A loop lysine, met by a cluster of antibody aspartates, marks one end of the modelled binding site on FlhE, a flagellar protein of Yersinia enterocolitica. The binder is an antibody Fv, numbered sequentially along each chain. All structures and binding changes described here are computed predictions, not measurements.

Target sequence: SGSWVADDIGITQSVRGVAISAKPLQSPVALAQDNARIVSISWRYQLMSAAPDGLQVKLCTPTRCMPLEGGSGLSRGLAGEAAATQLTFIYFIAGKGRVNPPLQVINHQVIVNYR

Starting Fv: VH: QVQLVQSGAEVKKPGSSVKVSCKASGGSINDHVINWVRQAPGQGLEWMGGIVPIYGFTNYAQKFQGRVTITADKSTSTAYMELSSLRSEDTAVYYCARDRGEPGSWSANFDVWGQGTTVTVSS VL: QSVLTQPPSASGTPGQRVTISCSGSSSDDGIDNFNWYQQLPGTAPKLLIYDNDDRLSGVPDRFSGSKSGTSASLAISGLQSEDEADYYCAALDINRLRAVFGGGIKLTVL

Predicted starting complex, target first:
């Protein structure tokens, strides 16, 4: 068992109705176990301003996504995925047209607990 | 004006794999989601998956999970779709298509399509 | 998974207005905006309408789109013989980050 942490600067999104995938996060170090699997993920994202109405945020592996409720939390929604997988924050704002002010994600982070 | 040019037609035996290329000309695909859509003879359009080339992030339709691999070569502005364990029902025209909009955006608004690549799977 | 349902065919005569429908699944709220594609025989699909009602540059204004709840419509006014084609609706399933196409509708101009 073990854990890894990664974070990055987030995205800027100026229009509704599209999903923006951010640069994937991955373990900064090689995992000791070849077939380690995710048990849970602690996550957070920080916005420059208040969340726009209709904001939906997800965290995805190459195979599936889990929704994120609020700016931080702990979830087992990706349990069983490979622990060395890349994880991608996905930002979507419902509707169409421009977002004013634009969504600006200062930072987002994952802490992956695996066994 | 960006155009997507796909590799030529292929005839394959059941159980083999096919890899179709999709090269951008007149611009780059690295910032756009590149999607793969197939169409069996007389049938509708079926989305297979997509990739964000600058990040290598992929997402696949559940039906193809485990058989499809989508990759990209940023230096040549080329995307690839490989489908393994081919069966006769995989006979189709395979299209690549660009999602319009900001880098990394997924909207299912495909404004540029490749010409299509016919893959025939027969014994 | 999200499913978009279209009738298999429709027909009209030159000069008429026809409406082509698309219904999203009520069991999945991941569909927000609808897009429309035209596919002429032997060619790749072509985007006509995006984000429910926005025409892509170069698309004649006799093509228009609309959305009502989980359903979408493409209207073609002043129907012309070259409008004979297959028409597909499409949407992003935001819950799964996947594109979804309707089954398509063959429009015949009589």
């Amino acid at each position: 068992s073990g854990s890894w942490v990664a974070d990055d600067i987030g995205i800027t999104q100026s229009v509704r109705g599209v999903a923006i995938s951010a640069k994937p996060l991955q373990s900064p170090v090689a995992l000791a176990q070849d077939n380690a699997r995710i048990v849970s993920i602690s996550w957070r994202y920080q916005l420059m301003s208040a969340a726009p109405d209709g904001l939906q945020v997800k965290l995805c592996t190459p195979t599936r996504c889990m929704p994120l409720e609020g700016g931080s939390g702990l979830s087992r929604g990706l349990a069983g995925e490979a622990a060395a997988t890349q994880l991608t924050f996905i930002y979507f704002i419902a509707g169409k047209g421009r977002v004013n002010p634009p969504l600006q994600v200062i930072n987002h982070q994952v802490i992956v607990n695996y066994r | 004006q960006v155009q997507l040019v796909q590799s030529g037609a292929e005839v394959k035996k059941p159980g083999s794999s096919v890899k179709v290329s999709c090269k951008a000309s007149g611009g780059s695909i690295n910032d756009h989601v590149i999607n793969w859509v197939r169409q069996a003879p007389g049938q509708g359009l079926e989305w297979m998956g997509g990739i964000v080339p600058i990040y290598g992030f992929t997402n696949y339709a559940q039906k193809f999970q485990g058989r499809v691999t989508i990759t990209a070569d940023k230096s040549t502005s080329t995307a690839y779709m490989e489908l393994s364990s081919l069966r006769s029902e995989d006979t189709a025209v395979y299209y690549c298509a660009r999602d319009r909009g900001e880098p990394g955006s997924w909207s299912a608004n495909f404004d540029v399509w490749g010409q299509g690549t016919t893959v025939t799977v027969s014994s | 998974q999200s499913v978009l349902t279209q009738p298999p065919s429709a027909s009209g005569t030159p000069g008429q207005r026809v409406t082509i429908s698309c219904s999203g699944s009520s069991s999945d709220d991941g569909i927000d905006n609808f897009n429309w594609y035209q596919q002429l025989p032997g060619t790749a699909p072509k985007l006509l309408i995006y984000d429910n009602d926005d025409r892509l540059s170069g698309v004649p204004d006799r093509f228009s789109g609309s959305k009502s709840g989980t359903s979408a419509s493409l209207a073609i006014s002043g129907l012309q013989s070259e409008d004979e084609a297959d028409y597909y609706c499409a949407a992003l399933d935001i819950n799964r980050l996947r594109a979804v196409f309707g089954g398509g509708i063959k429009l015949t101009v009589l």

Binder residues carry the prefix VH or VL, and unprefixed residues belong to FlhE. The lysine, K96, forms salt bridges with VL D53 and VL D54. In CDR-H3, VH G104 and VH W106 pair backbone to backbone with S21 and A19, respectively. In CDR-H2, VH Y55 covers A22, K23 and P24, while VH F57 reaches the neighbouring strands. Each mutant is made from and compared with the reference, the best design so far.

## Mutant 1

VH F57W is predicted to stabilize the complex. Phenylalanine rests against S21, T88 and I90, whereas tryptophan spans P24, C60, T61 and T88. The larger ring may bridge loop and strands more effectively in this background. This mutant becomes the reference.

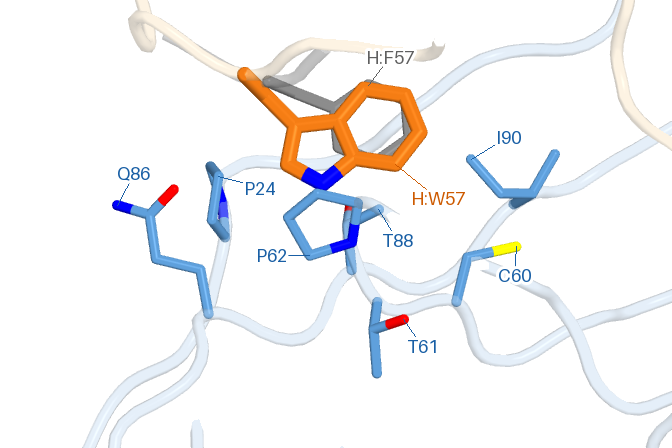
VH F57W near P24, C60, T61 and T88, with the old side chain gray, the new one orange and FlhE residues blue. The close-ups each come from a single predicted structure, whose polar contacts are dashed; the text follows the consensus of the predictions, so the two can differ.

## Mutant 2

VH W57Y/T58F with VL L92Y leaves predicted stability about the same. VH Y57 contacts only S21 and T88, but VH F58 meets P62, VL Y92 meets A19, and other VL contacts form. These gains may offset the smaller ring's lost reach. The reference stands.

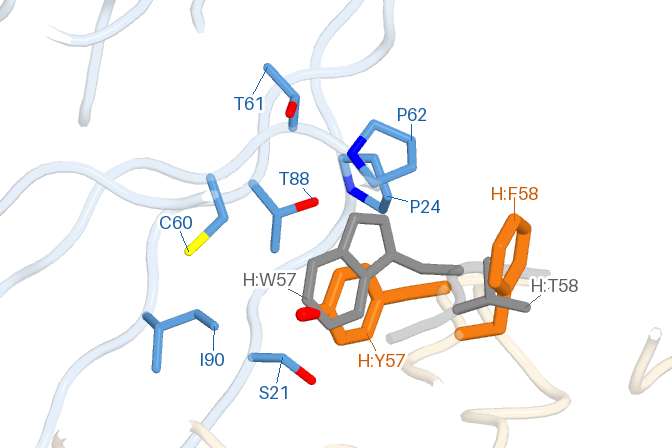
VH W57Y/T58F beside S21, P24, P62 and T88.

## Mutant 3

VH Y55Q/W106M with VL D32A is predicted to destabilize the complex. VH Q55 exchanges aromatic packing for hydrogen bonds to S21. VH M106 keeps the backbone pairing and reaches I90 but loses the S21 bond, while VL A32 trades its G95 bond for contact with F92. VH W57 also leaves P24 and C60. Any of these losses could contribute, and the replacements are dropped.

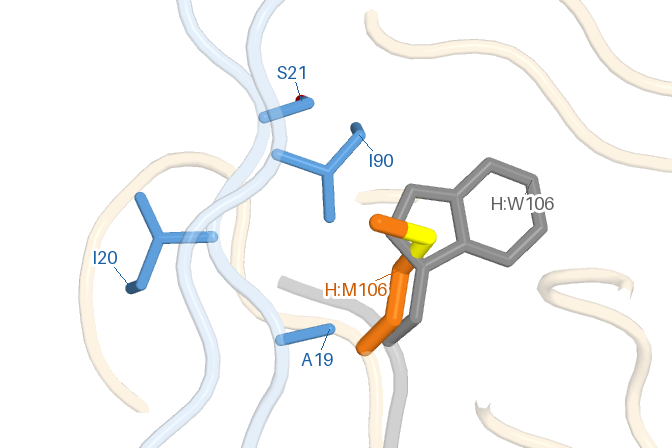
VH W106M with A19, I20, S21 and I90.

## Mutant 4

With VH S105V, predicted stability hardly moves. Serine only grazes V18, A19 and I20, while valine settles against V18 and I20. The added nonpolar contact brings no evident benefit, so the reference keeps serine.

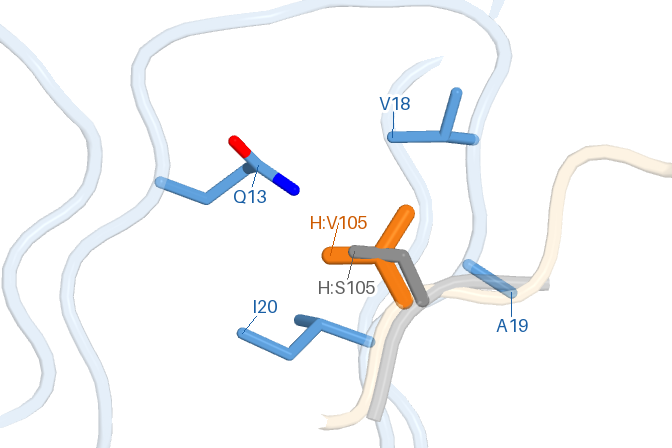
VH S105V next to V18, A19 and I20.

## Mutant 5

VH G104Y with VL L92F is predicted to be roughly neutral and is not retained. VH Y104 bonds to S21 through its backbone just as glycine does, which may explain why a large side chain is tolerated. Closer contact between VL F92 and A19 yields no net gain.

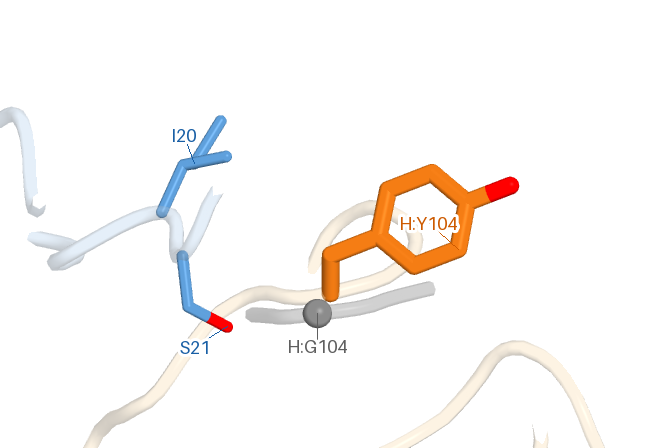
VH G104Y alongside I20 and S21.

## Mutant 6

VH W57I/G104L/S107I is predicted to destabilize the complex greatly and is discarded. The Fv cannot be placed reliably on FlhE, so there are no new contacts to interpret. Removing the broad ring of VH W57 is one possible cause, but it cannot be separated from the CDR-H3 replacements.

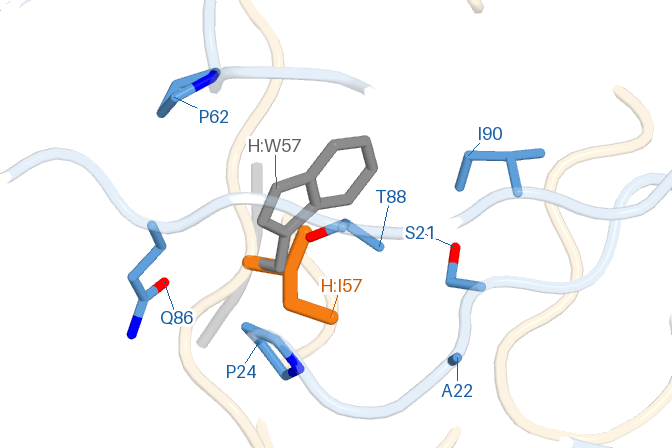
VH W57I shown with P24, P62, T88 and I90.

## Mutant 7

For VH Y55N, the prediction is a less stable complex. Asparagine still touches K23 and P24 but no longer A22, and VH W57 loses C60 while gaining I90 and a bond to T88. The short amide probably covers this loop less well than the ring, although the neighbour's shift may also matter. Tyrosine stays.

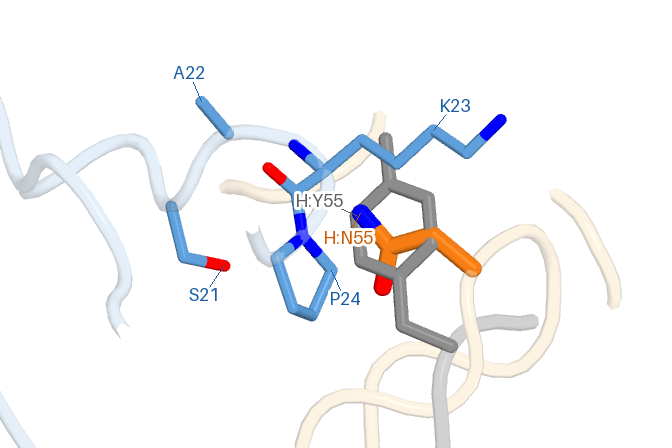
VH Y55N against S21, A22, K23 and P24.

## Mutant 8

VH W57L/W106Y is expected to destabilize the complex. VH L57 merely brushes the surface that tryptophan covers. VH Y106 preserves the A19 contacts but loses the bond to S21, suggesting that its hydroxyl cannot stand in for the indole NH. The reference keeps both tryptophans.

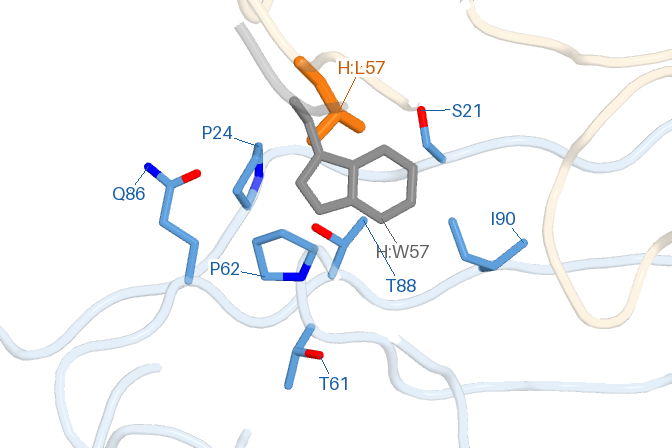
VH W57L near S21, P24 and T88.

## Mutant 9

VH I54L/Y55R/S105A gives a large predicted destabilization and is set aside. VH R55 turns from A22, K23 and P24 toward S21, while VH W106 loses its S21 bond and VH W57 loses P24. Arginine may be disturbing its neighbours, though its effect is not isolated. VH A105 touches V18, and VH L54, like the isoleucine before it, makes no lasting contact.

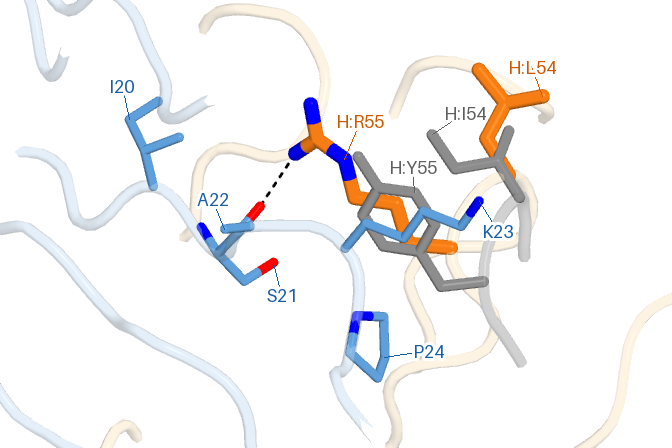
VH I54L/Y55R by the FlhE stretch from I20 to P24.

## Mutant 10

VH S105M has little predicted effect on stability. Like valine, methionine lies against V18 and I20 more closely than serine does, again suggesting that covering this patch is worth little in itself. The reference is unchanged.

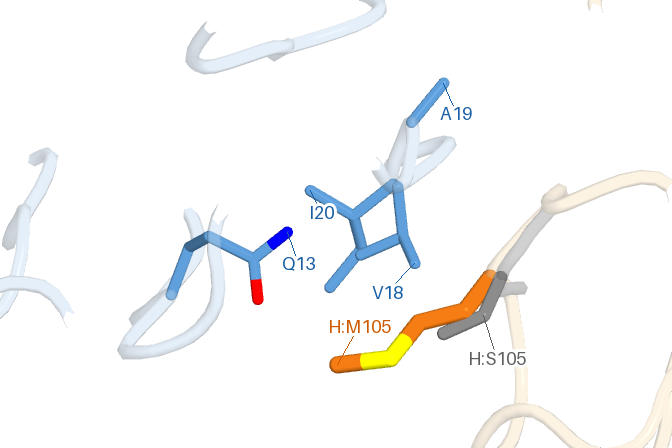
VH S105M among Q13, V18, A19 and I20.

## Mutant 11

VH G104T/S105A/S107T is predicted to stabilize the complex. Local contacts do not explain why: VH T104 keeps the backbone bonds to S21, VH A105 still only skims the loop, and VH T107 stays on V18. Elsewhere, VH Y60 gains a backbone bond with P62 and contact with T63. Threonine favors extended backbones and might help shape CDR-H3, but no single replacement can be credited. All three enter the reference.

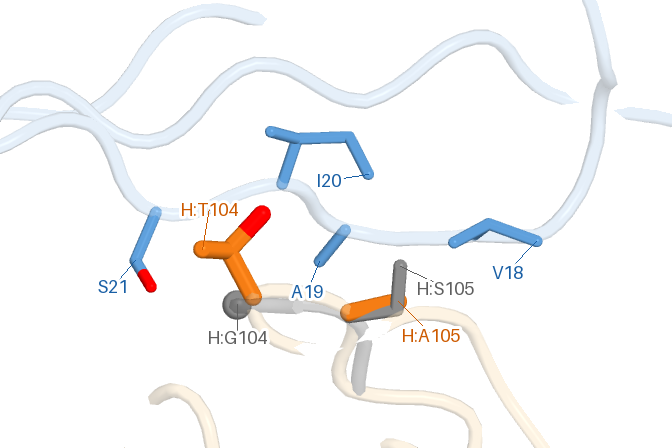
VH G104T/S105A along V18, A19, I20 and S21.

## Mutant 12

With VH Y55T/A105P/W106F, the complex is predicted to be far less stable, and no dependable binding geometry emerges. Proline could distort the CDR-H3 backbone, phenylalanine lacks a donor for S21, and threonine offers less surface than VH Y55. These explanations remain conjecture, and the mutant is dropped.

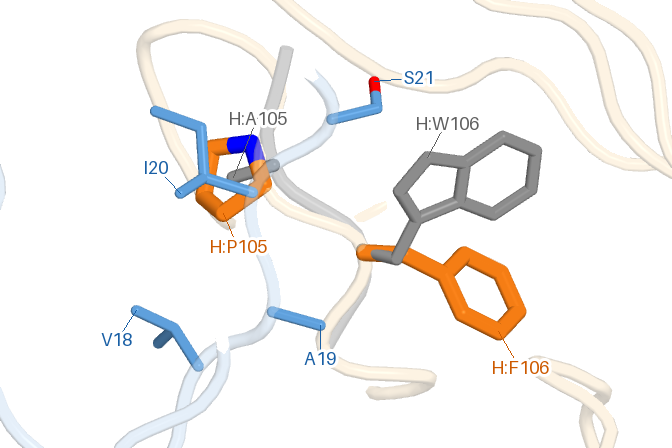
VH A105P/W106F shown with V18, A19, I20 and S21.

## Mutant 13

VH T104G/A105R is predicted to destabilize the complex strongly. VH G104 retains the S21 bonds, and VH R105 reaches V18, I20 and the T12 backbone. However, packing is lost between VH W106 and A19, VH Y60 and T63, and VH W57 and Q86. Since earlier references accommodate the glycine, the long, charged arginine is the likelier cause, though losing threonine may contribute. Neither replacement is kept.

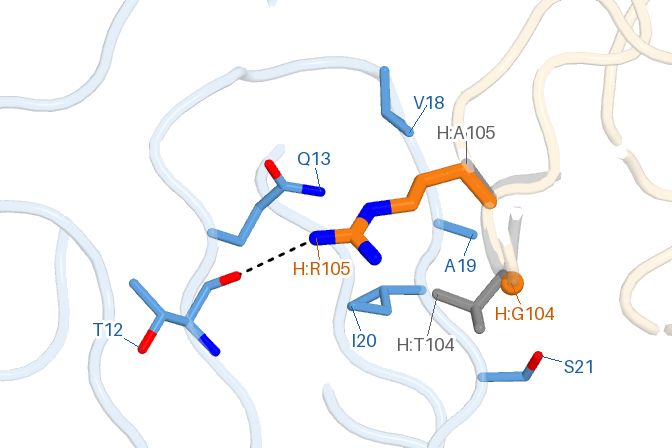
VH T104G/A105R near T12, V18, I20 and S21.

## Mutant 14

VH W57Y/W106V/T107V sharply lowers predicted stability. VH Y57 holds only P24 and T88, and VH V106 keeps its backbone pairing without the A19 packing or S21 bond. VH V107 still meets V18, but the VL bonds to G95 disappear. Shrinking both tryptophans plausibly loosens the whole interface, and the reference stands.

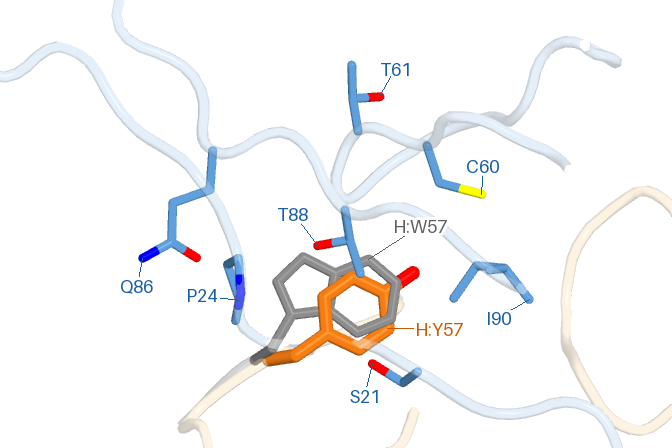
VH W57Y facing P24, C60, Q86 and T88.

## Mutant 15

VH T58P/F110Y is predicted to stabilize the complex slightly. Direct contacts offer no explanation: before and after, VH position 58 only grazes P62 and VH position 110 has no persistent partner on FlhE. An indirect effect on loop shape is possible. The pair is carried into the reference.

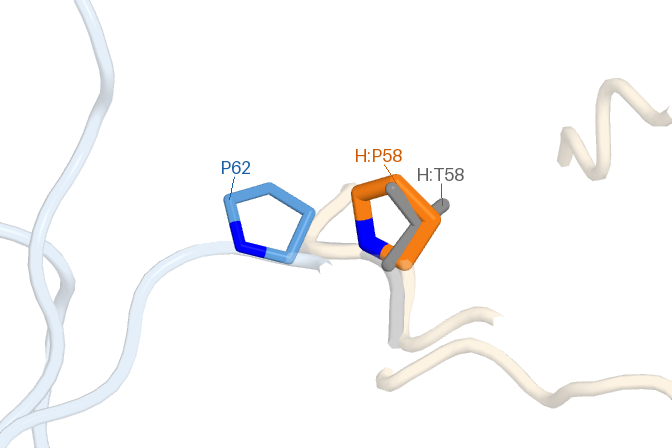
VH T58P opposite P62.

## Mutant 16

Under VH W57F/P58A, predicted stability is essentially unchanged. In the reference, VH W57 contacts P24, C60, P62, T88 and I90 and hydrogen-bonds to T88. Phenylalanine keeps only the packing with P24 and T88, while VH A58 remains at the edge of P62. The advantage of tryptophan thus seems to depend on its surroundings. The reference is retained.

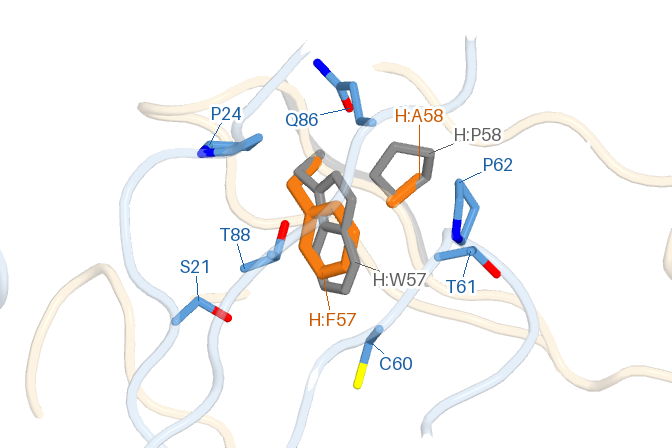
VH W57F/P58A with P24, C60, P62 and T88.

## Mutant 17

VL R98S is predicted neither to stabilize nor to destabilize the complex appreciably. Neither side chain engages FlhE consistently here, which fits a peripheral position. Arginine remains in the reference.

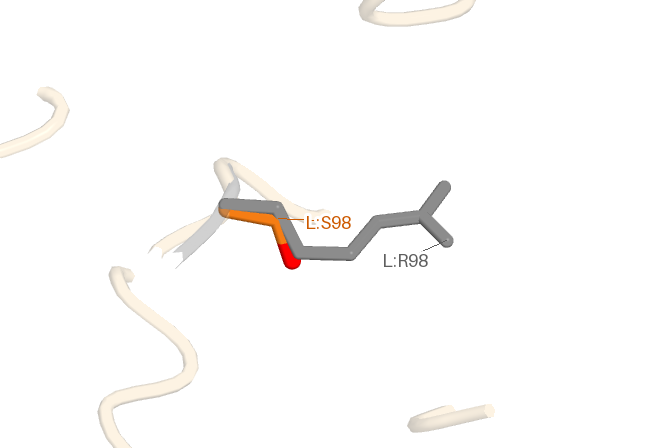
VL R98S, with no FlhE residue close enough to be drawn.

## Mutant 18

VH Y55T/W57F comes out about level with the reference in predicted stability and is not adopted. VH T55 keeps P24 but gives up A22 and K23. VH F57 lies against P24, T61, P62, Q86 and T88, and VH P58 closes on P62. This repacking of CDR-H2 may compensate for the missing tyrosine.

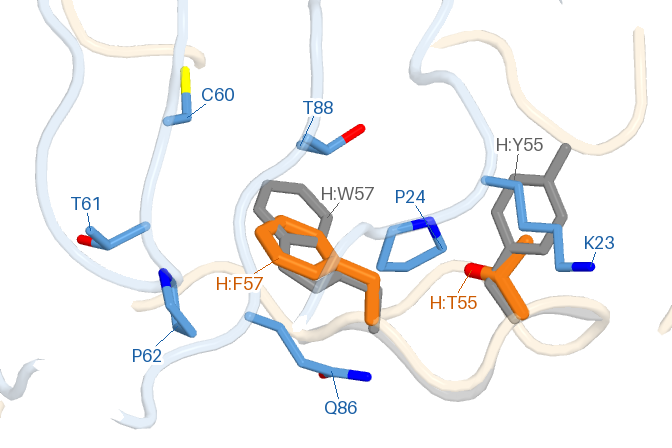
VH Y55T/W57F around K23, P24, P62, Q86 and T88.

## The final design and what FlhE favors

The best design is mutant 15, which carries VH F57W/T58P/G104T/S105A/S107T/F110Y and an unchanged VL. Its complex is confidently modelled and predicted to be far more stable than that of the starting Fv.

Final Fv: VH: QVQLVQSGAEVKKPGSSVKVSCKASGGSINDHVINWVRQAPGQGLEWMGGIVPIYGWPNYAQKFQGRVTITADKSTSTAYMELSSLRSEDTAVYYCARDRGEPTAWTANYDVWGQGTTVTVSS VL: QSVLTQPPSASGTPGQRVTISCSGSSSDDGIDNFNWYQQLPGTAPKLLIYDNDDRLSGVPDRFSGSKSGTSASLAISGLQSEDEADYYCAALDINRLRAVFGGGIKLTVL

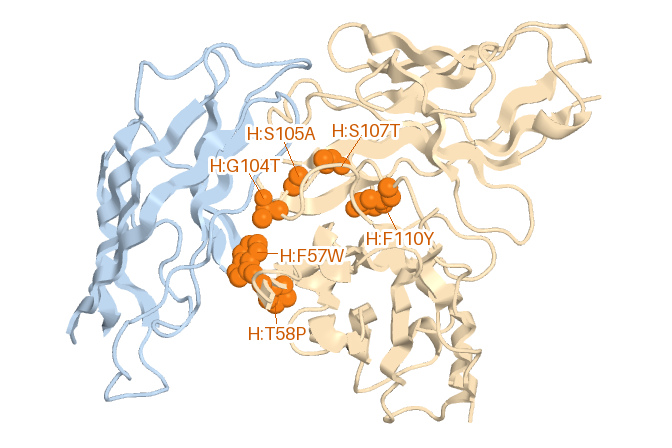
The final complex, with FlhE pale blue, the Fv pale orange and side chains that differ from the start as orange spheres.

The predictions favor an aromatic residue at VH 57, over P24 and T88. Tryptophan gives the only gain traceable to a single replacement, although phenylalanine and tyrosine keep pace in some combinations. Tyrosine suits VH 55, where it covers A22 to P24. Asparagine is unfavorable there, while threonine is tolerated alongside VH F57.

In CDR-H3, the predictions favor backbone pairing with A19 and S21, and tryptophan at VH 106 for both packing and hydrogen bonding. Every mutant lacking that tryptophan fares worse, though each has other replacements too. Around it, the compact VH T104, VH A105 and VH T107 are favored as a set, and VH P58 with VH Y110 adds a little. VL supplies acidic side chains for K96, hydrogen bonds to G95 and aliphatic contacts with I90 and F92, though their individual worth is untested.

Extra nonpolar bulk at VH 105 brings no predicted benefit. Aliphatic residues at VH 57, glutamine or arginine at VH 55, and proline or arginine at VH 105 appear only in combinations predicted to destabilize the complex, so the predictions favor avoiding them.